# Reading a nanobody interface, swap by swap

The target is a winged helix-turn-helix domain-containing protein from Betaproteobacteria.

Target sequence: MNRDAQLAAIMKAIPGNESVAQRARLVTALQKLGPITTLEARRHLDVLMPAARIHELRHGQGMNILTHRLLRETEAGNLHSVGVYALHPGKWRGA

Starting nanobody, numbered sequentially along its chain: DVQLQASGGGSVQAGGSLRLSCVASQNINSFDPMGWYRQVPGSQRERVALINWVLKIYAGSVEGRFTISRDNAKNSIYLQMNNLKPEDSAVYYCRALIDGLYWGQGTQVTVSS

Computed backbone of the complex, before any changes:
């Protein structure tokens, strides 16, 4: 099953707009697929504010999710940074 | 290929309790989302409860009365249904995302006034 199909299956398994549903979709994706971009979270997992959901997972459940940045070129030719979230072992230690 | 076996349905009077069980034919892990849906004749299936790791989602109409739980050693999830109401009467289905999306066969819950 390709990555887009796996993201669609997660969305189908955990529908809904409430923040707990969005967090559950992110957790599933991070565990089953590895690192997830902010674009994938918005487009495929219907997570409108990924940073807010990641903040909640870090502080509410202690998930050790690290954020990386990638540079992407937009259609207008500007460089745009895109967040990439990755789940790591252990507990979140940030403030 | 995974099979989900739901059980624990039955008839109770309003205010009563039932516990549903769903057993998967393969090992499950905490990050496999699993849940309970219900359907009354003529309606679409609605999500009642879902568990993924420690995150739990409940339909508003059952929150405070139903509790979903997971026991990975038994490849199972459960739905403890307390203070049952006639509007909880439905066929209840287990659903899981493991290596694909799977449905269990239904178990009937009937709550009489």
């Amino acid at each position: 099953m390709n990555r887009d199909a796996q993201l669609a299956a997660i969305m189908k398994a955990i529908p809904g707009n409430e923040s707990v549903a969005q967090r559950a979709r992110l957790v599933t994706a991070l565990q089953k697929l590895g690192p997830i971009t902010t674009l994938e979270a918005r487009r495929h997992l219907d997570v409108l504010m990924p940073a807010a959901r990641i903040h909640e997972l870090r502080h509410g459940q202690g998930m050790n999710i690290l954020t990386h940045r990638l540079l992407r070129e937009t259609e207008a030719g500007n460089l745009h940074s895109v967040g990439v979230y990755a789940l790591h072992p252990g507990k979140w230690r940030g403030a | 290929d995974v099979q989900l076996q739901a059980s624990g349905g039955g008839s109770v009077q309003a205010g009563g309790s039932l516990r549903l069980s769903c057993v998967a034919s393969q090992n499950i892990n905490s990050f496999d989302p699993m849940g309970w849906y219900r359907q009354v004749p003529g309606s679409q299936r609605e999500r009642v409860a879902l568990i993924n790791w420690v995150l739990k989602i409940y339909a508003g109409s059952v929150e405070g009365r139903f509790t979903i739980s997971r026991d990975n050693a038994k490849n199972s999830i459960y739905l403890q249904m307390n203070n049952l109401k006639p509007e909880d009467s439905a066929v209840y289905y287990c659903r899981a995302l493991i290596d694909g999306l799977y449905w269990g066969q239904g178990t009937q819950v009937t709550v009489s006034s």

Every structure and outcome here is a prediction, and none comes from a binding measurement.

## CDR3 and CDR2 against the target's helices

Binder L97 lies against target A9, I10 and A13. What does the swap L97I do?

Prediction: Computed binding goes down sharply, so the starting design remains the parent sequence. The variant cannot be placed reliably on the target. Isoleucine branches closer to the backbone than leucine, which suggests that shape matters here as well as hydrophobicity.

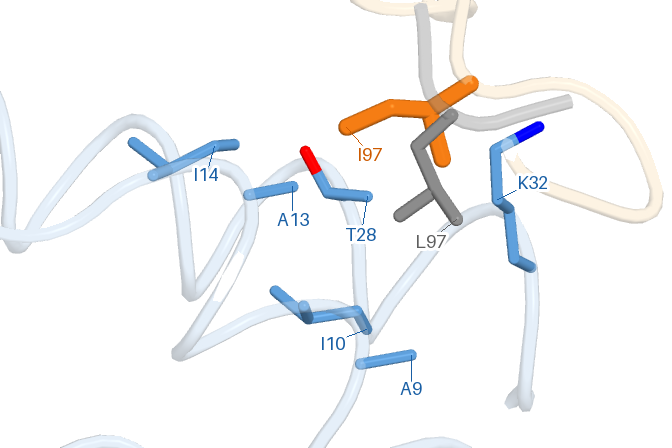
L97I is shown with the old side chain in gray, the new one in orange, and target residues including A9, I10 and A13 in blue. Here and below, any dashes link polar atoms that lie close in one sampled model; the text goes by what most predictions agree on, which may be fewer bonds.

Binder D32 forms a salt bridge with target K32, and binder L55 touches target R23, A24 and Q61. How does D32Q + L55H fare?

Prediction: This variant is predicted to bind far worse, and its position on the target is uncertain. Losing the negative charge could be responsible, as could replacing leucine with a polar ring.

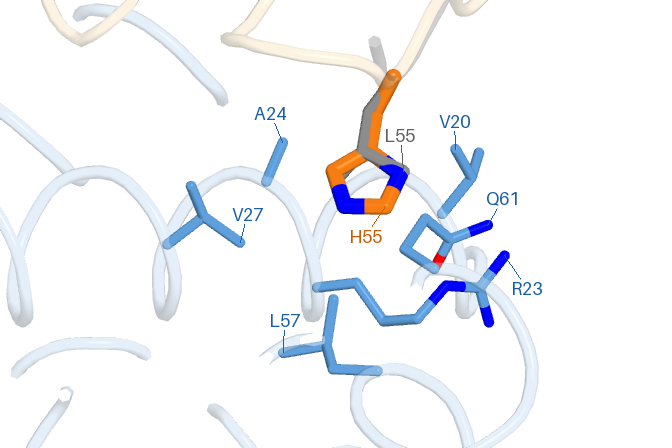
L55H is laid onto the earlier design's pose, near target R23, A24 and Q61.

## Along CDR1

Binder F31 rests on target V27 and Q31. What happens when F31Y adds a hydroxyl?

Prediction: Computed binding is about unchanged, and the parent sequence keeps F31. Tyrosine meets the same target residues, so its hydroxyl appears to add little.

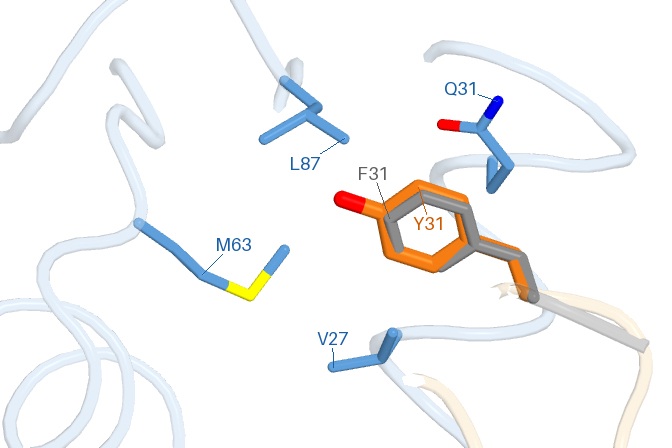
F31Y appears beside target V27, Q31, M63 and L87.

Binder P33 sits against target I14 and T28, and binder L55 against target R23, A24 and Q61. What follows from P33Y + L55V?

Prediction: Computed binding falls a long way, leaving no dependable picture of the complex. Tyrosine may crowd the space proline occupied, while valine may be too short to replace leucine.

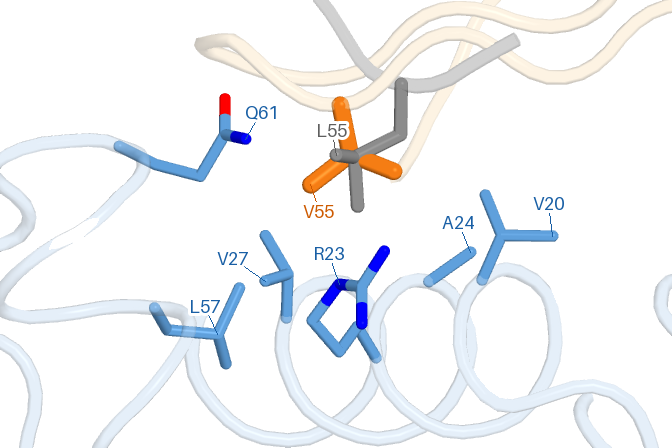
L55V is drawn with target R23, A24, V27 and Q61.

Binder S30 has no lasting contact with the target. Does S30D make a difference?

Prediction: Computed binding goes up, and S30D enters the parent sequence. The aspartate has no lasting contact either, so contacts do not explain the gain.

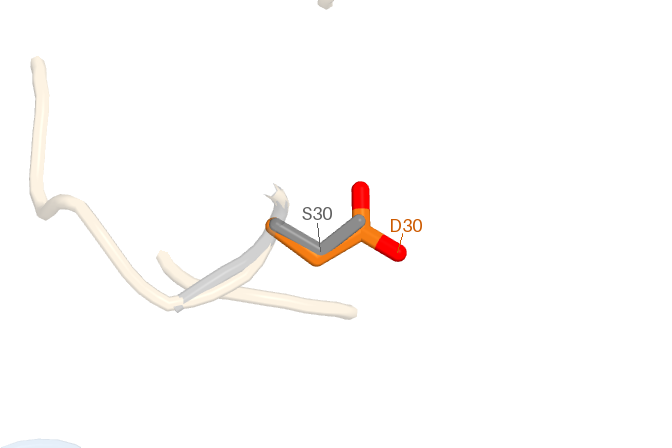
S30D is shown with no target residue near enough to draw.

## Across CDR2 and CDR3

In the parent sequence, binder W53 touches target Q61 and M63, while binder L97 touches target A9, I10 and A13. What is the effect of W53F + L97F?

Prediction: The pair is predicted to bind much worse. Binder F53 retains only target M63. Binder F97 keeps leucine's partners and adds target T28 and K32, including a backbone hydrogen bond to the latter. Some contacts appear elsewhere, but binder L50 leaves target I14, binder L101 leaves target A9, and binder R95 loses its hydrogen bond to target K12. The swaps may shift the whole binder, trading established contacts for less useful ones.

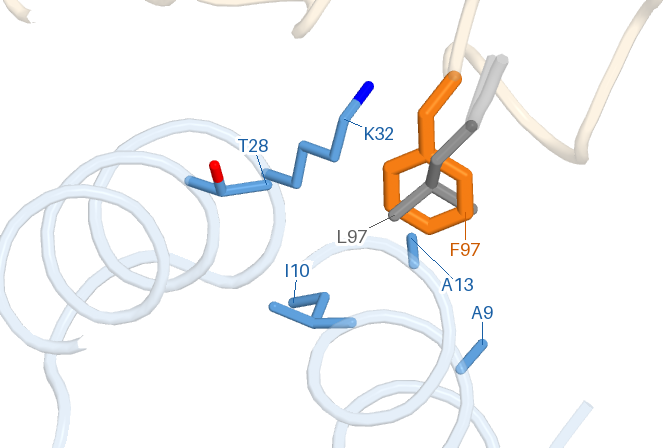
L97F is shown among target A9, I10, A13, T28 and K32.

Binder L55 meets target R23, A24 and Q61, and binder R95 hydrogen-bonds to the backbone of target K12. Where does L55Q + R95D lead?

Prediction: Computed binding goes down steeply, and no trustworthy bound arrangement emerges. Aspartate cannot donate arginine's hydrogen bond, and glutamine makes a hydrophobic contact more polar. Either could account for the loss.

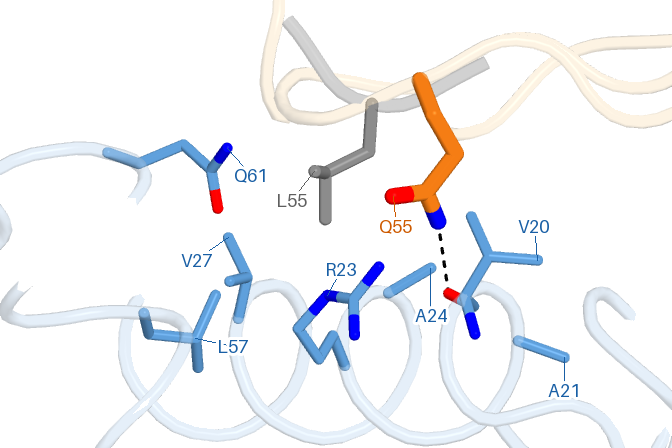
L55Q appears with target V20, R23, A24 and Q61.

Binder N52 hydrogen-bonds to target T28 and the backbone of target A24, while binder V54 only grazes target Q61. What about N52A + V54R?

Prediction: The variant is predicted to bind better, and both swaps join the parent sequence. Binder A52 gives up the hydrogen bonds and just brushes target I14, A24 and T28. Binder R54 bonds to the backbone of target Q61, though it lies near the like charge of target K91. Burying a polar group means stripping away its water, and perhaps asparagine's bonds do not repay that cost.

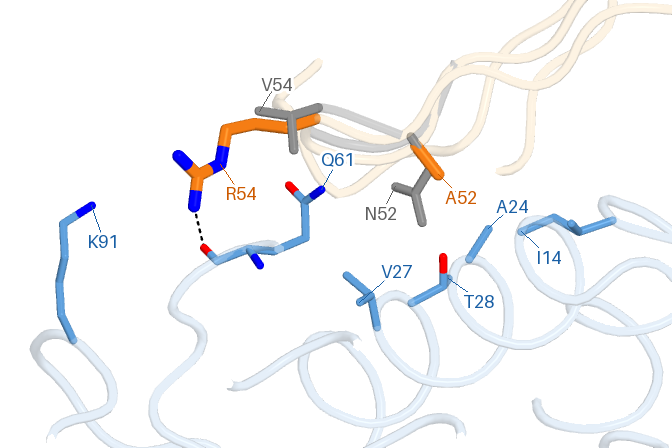
N52A + V54R is drawn with target A24, T28, Q61 and K91.

## CDR1 at the middle of the interface

Binder P33 still lies against target I14 and T28. What does P33W do by itself?

Prediction: There is a large drop in computed binding, with no clear placement of the binder. Tryptophan is probably too bulky here, and the loop may also miss proline's rigidity.

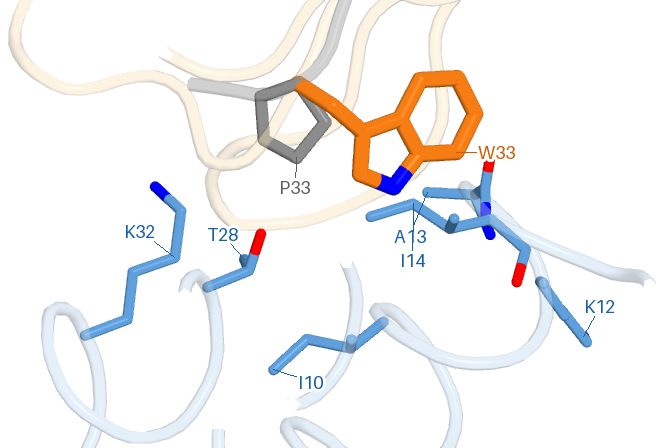
P33W is laid onto the earlier design's pose, beside target A13, I14 and T28.

## CDR2 around target Q61

Binder L55 leans on target R23, A24 and Q61. How does L55T compare?

Prediction: It is predicted to bind worse. Threonine touches target V20 and A24 but misses R23 and Q61. Despite some new contacts elsewhere, the salt bridge from binder R47 to target E18 disappears, as does some CDR3 packing. A short, polar side chain seems unable to span this surface.

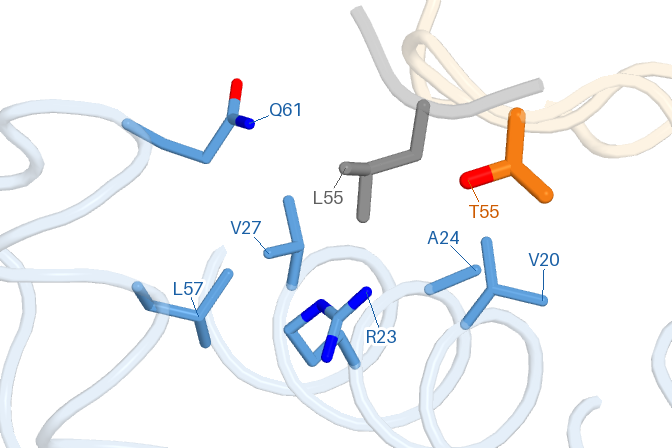
L55T is shown near target V20, R23, A24 and Q61.

Binder L55 has those same partners, and binder D99 only skims target M1. What comes of L55F + D99Y?

Prediction: Computed binding holds about level, and neither swap is kept. Binder F55 adds target V20 and L57 to leucine's contacts, while binder Y99 hardly reaches target M1. Position 55 apparently has room for a larger hydrophobic group, without an evident benefit.

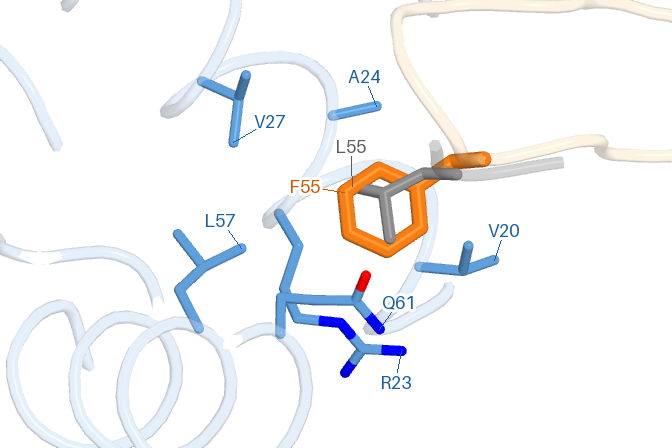
L55F appears among target V20, R23, A24, L57 and Q61.

Binder R54 hydrogen-bonds to the backbone of target Q61, close to target K91. What if R54V restores the original residue?

Prediction: There is little change in computed binding, so R54 stays in the parent sequence. Valine again makes only faint contact with target Q61. Since this variant retains A52, it points to N52A as the main source of the earlier gain. Charge repulsion may offset arginine's hydrogen bond.

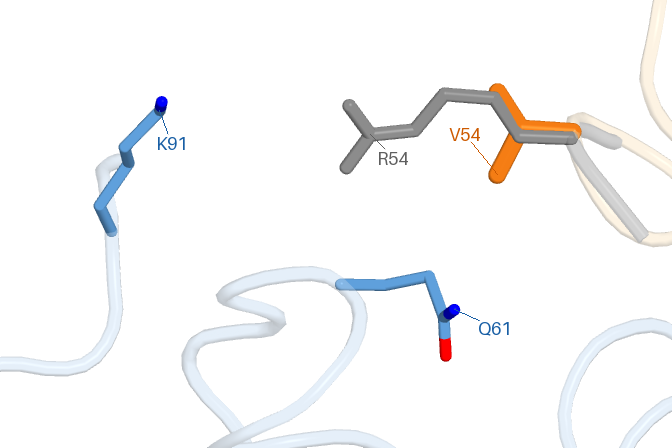
R54V is drawn beside target Q61 and K91.

## The far end of CDR3

Binder D99 lightly touches target M1, and binder L101 rests against target K12 and A13. How does D99G + L101I turn out?

Prediction: Computed binding goes down heavily. Binder I101 keeps leucine's partners, and binder G99 makes no consistent contact. Nearby, target K32 loses both its packing with binder L97 and its hydrogen bond to the backbone of binder I98. Glycine's flexibility or isoleucine's branching may have altered the loop's shape.

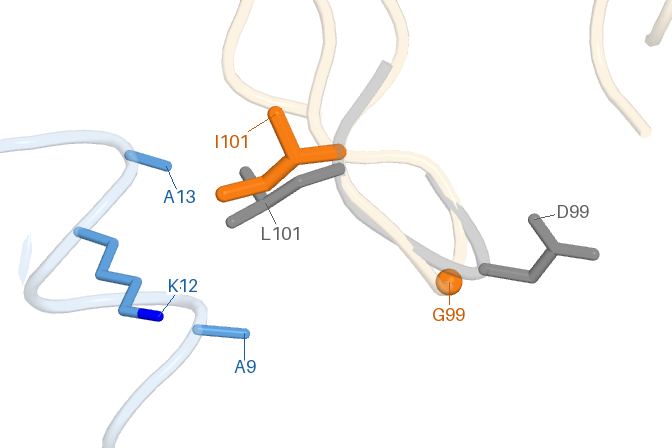
D99G + L101I is shown with target A9, K12 and A13.

Binder W53 covers target V27, Q61 and M63, while binder L101 meets target K12 and A13. What results from W53L + L101F?

Prediction: The variant is predicted to bind far worse, with no reliable docked structure. Leucine may cover too little of tryptophan's patch, or phenylalanine may crowd the target's helix. Their effects cannot be separated here.

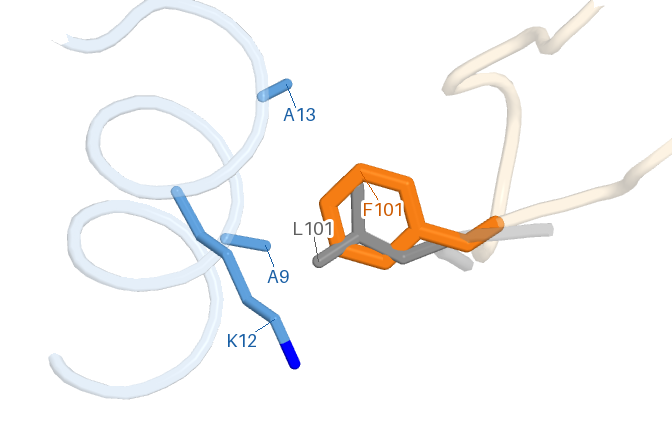
L101F appears next to target A9, K12 and A13.

## CDR1 and CDR2 around target I14 and V27

Binder F31 contacts target V27 and Q31, and binder L50 contacts target I14. What does F31H + L50I bring?

Prediction: Computed binding goes up, and the parent sequence takes both swaps. Binder H31 touches only target Q31, while binder I50 stays on target I14. Histidine may suit its polar neighbor, or isoleucine may fit more snugly, but the contacts do not settle which swap helps.

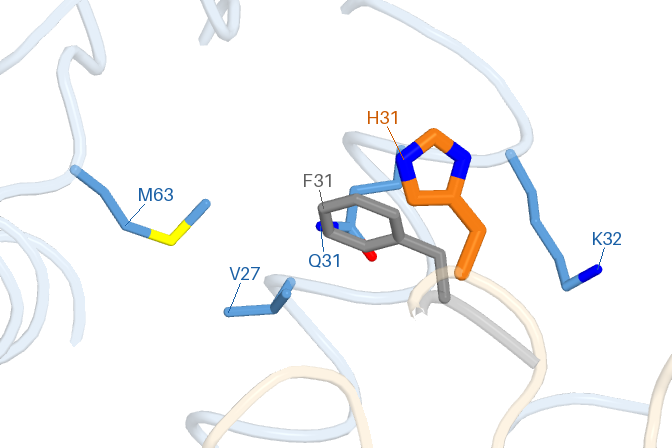
F31H is drawn with target V27, Q31, K32 and M63.

Binder P33 presses against target I14 and T28, and binder A52 is in slight contact with target I14, A24 and T28. How does P33T + A52M fare?

Prediction: This combination is predicted to bind worse. Binder T33 touches target A13 and I14, and binder M52 reaches target A24 and V27. Binder L55 gains target V20, but binder I50 loses target I14. Neither new residue meets target T28, suggesting that the compact originals fit this central surface more closely.

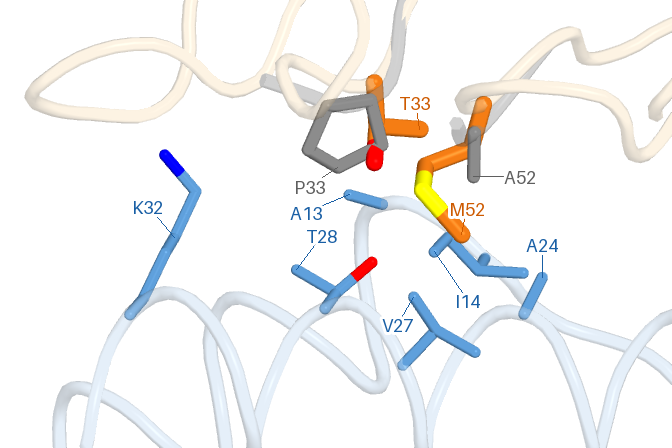
P33T + A52M is shown among target A13, I14, A24, V27 and T28.

## The leucines of CDR2 and CDR3

Binder L55 touches target R23, A24 and Q61, while binder L97 touches target A9, I10, A13 and K32. What happens with L55F + L97P?

Prediction: Computed binding goes down by a wide margin. Binder F55 spreads onto target V20, V27 and L57, and binder H31 gains a hydrogen bond to target Q31. However, binder P97 has no stable contact, and the backbone of binder I98 loses its bond to target K32. Because L55F is tolerated alongside D99Y, proline is the likelier cause.

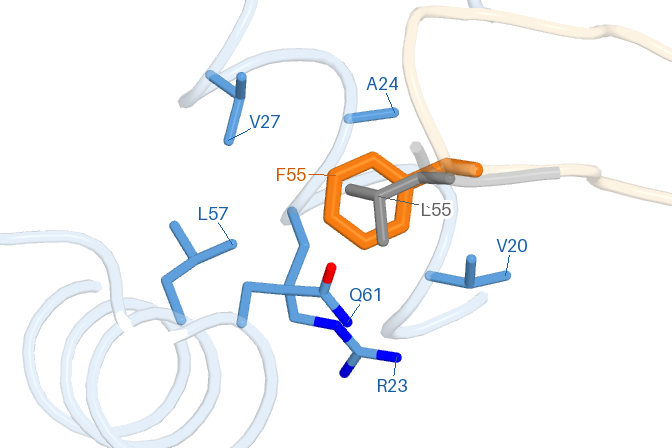
L55F appears with target V20, R23, A24, V27, L57 and Q61.

## The whole interface

The best design carries S30D + F31H + L50I + N52A + V54R. It is predicted to bind far better than the start, and its interface is modelled with confidence.

Final sequence: DVQLQASGGGSVQAGGSLRLSCVASQNINDHDPMGWYRQVPGSQRERVAIIAWRLKIYAGSVEGRFTISRDNAKNSIYLQMNNLKPEDSAVYYCRALIDGLYWGQGTQVTVSS

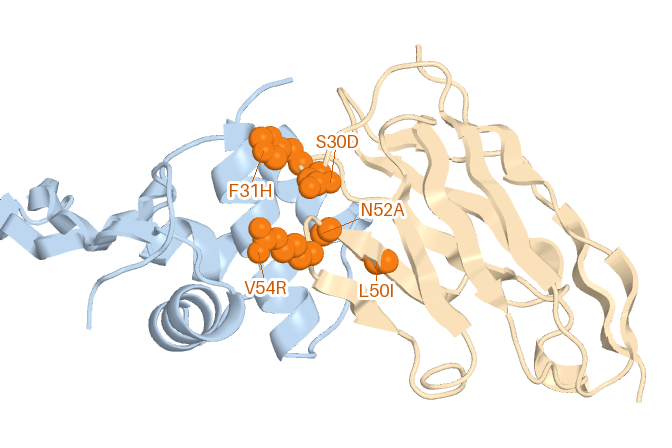
The final complex shows the target in pale blue and the binder in pale orange, with side chains that differ from the start as orange spheres.

The predictions favor a closely fitted hydrophobic surface. Binder P33 and I50 meet target I14, binder L97 and L101 flank target A13, and binder W53 covers target V27, Q61 and M63. Binder L55 and I57 follow the target helix from V20 to A24. Position 55 appears to suit leucine or phenylalanine, and position 52 suits alanine more than asparagine.

Polar links complete the modelled interface. Binder D32 and R47 form salt bridges with target K32 and E18, respectively. Binder Y37, R47 and R95 hydrogen-bond to the target backbone at A13, P15 and K12, and the backbone of binder I98 bonds to target K32. The predictions also favor binder D30, and H31 together with I50.

They disfavor tryptophan at binder position 33, threonine at 55 and isoleucine at 97. Every variant replacing binder D32, W53, R95 or L101 also has much lower computed binding, although each carries a second swap. Extra contacts alone are a poor guide: the predictions favor keeping the main packing residues and polar links while adjusting their neighbors.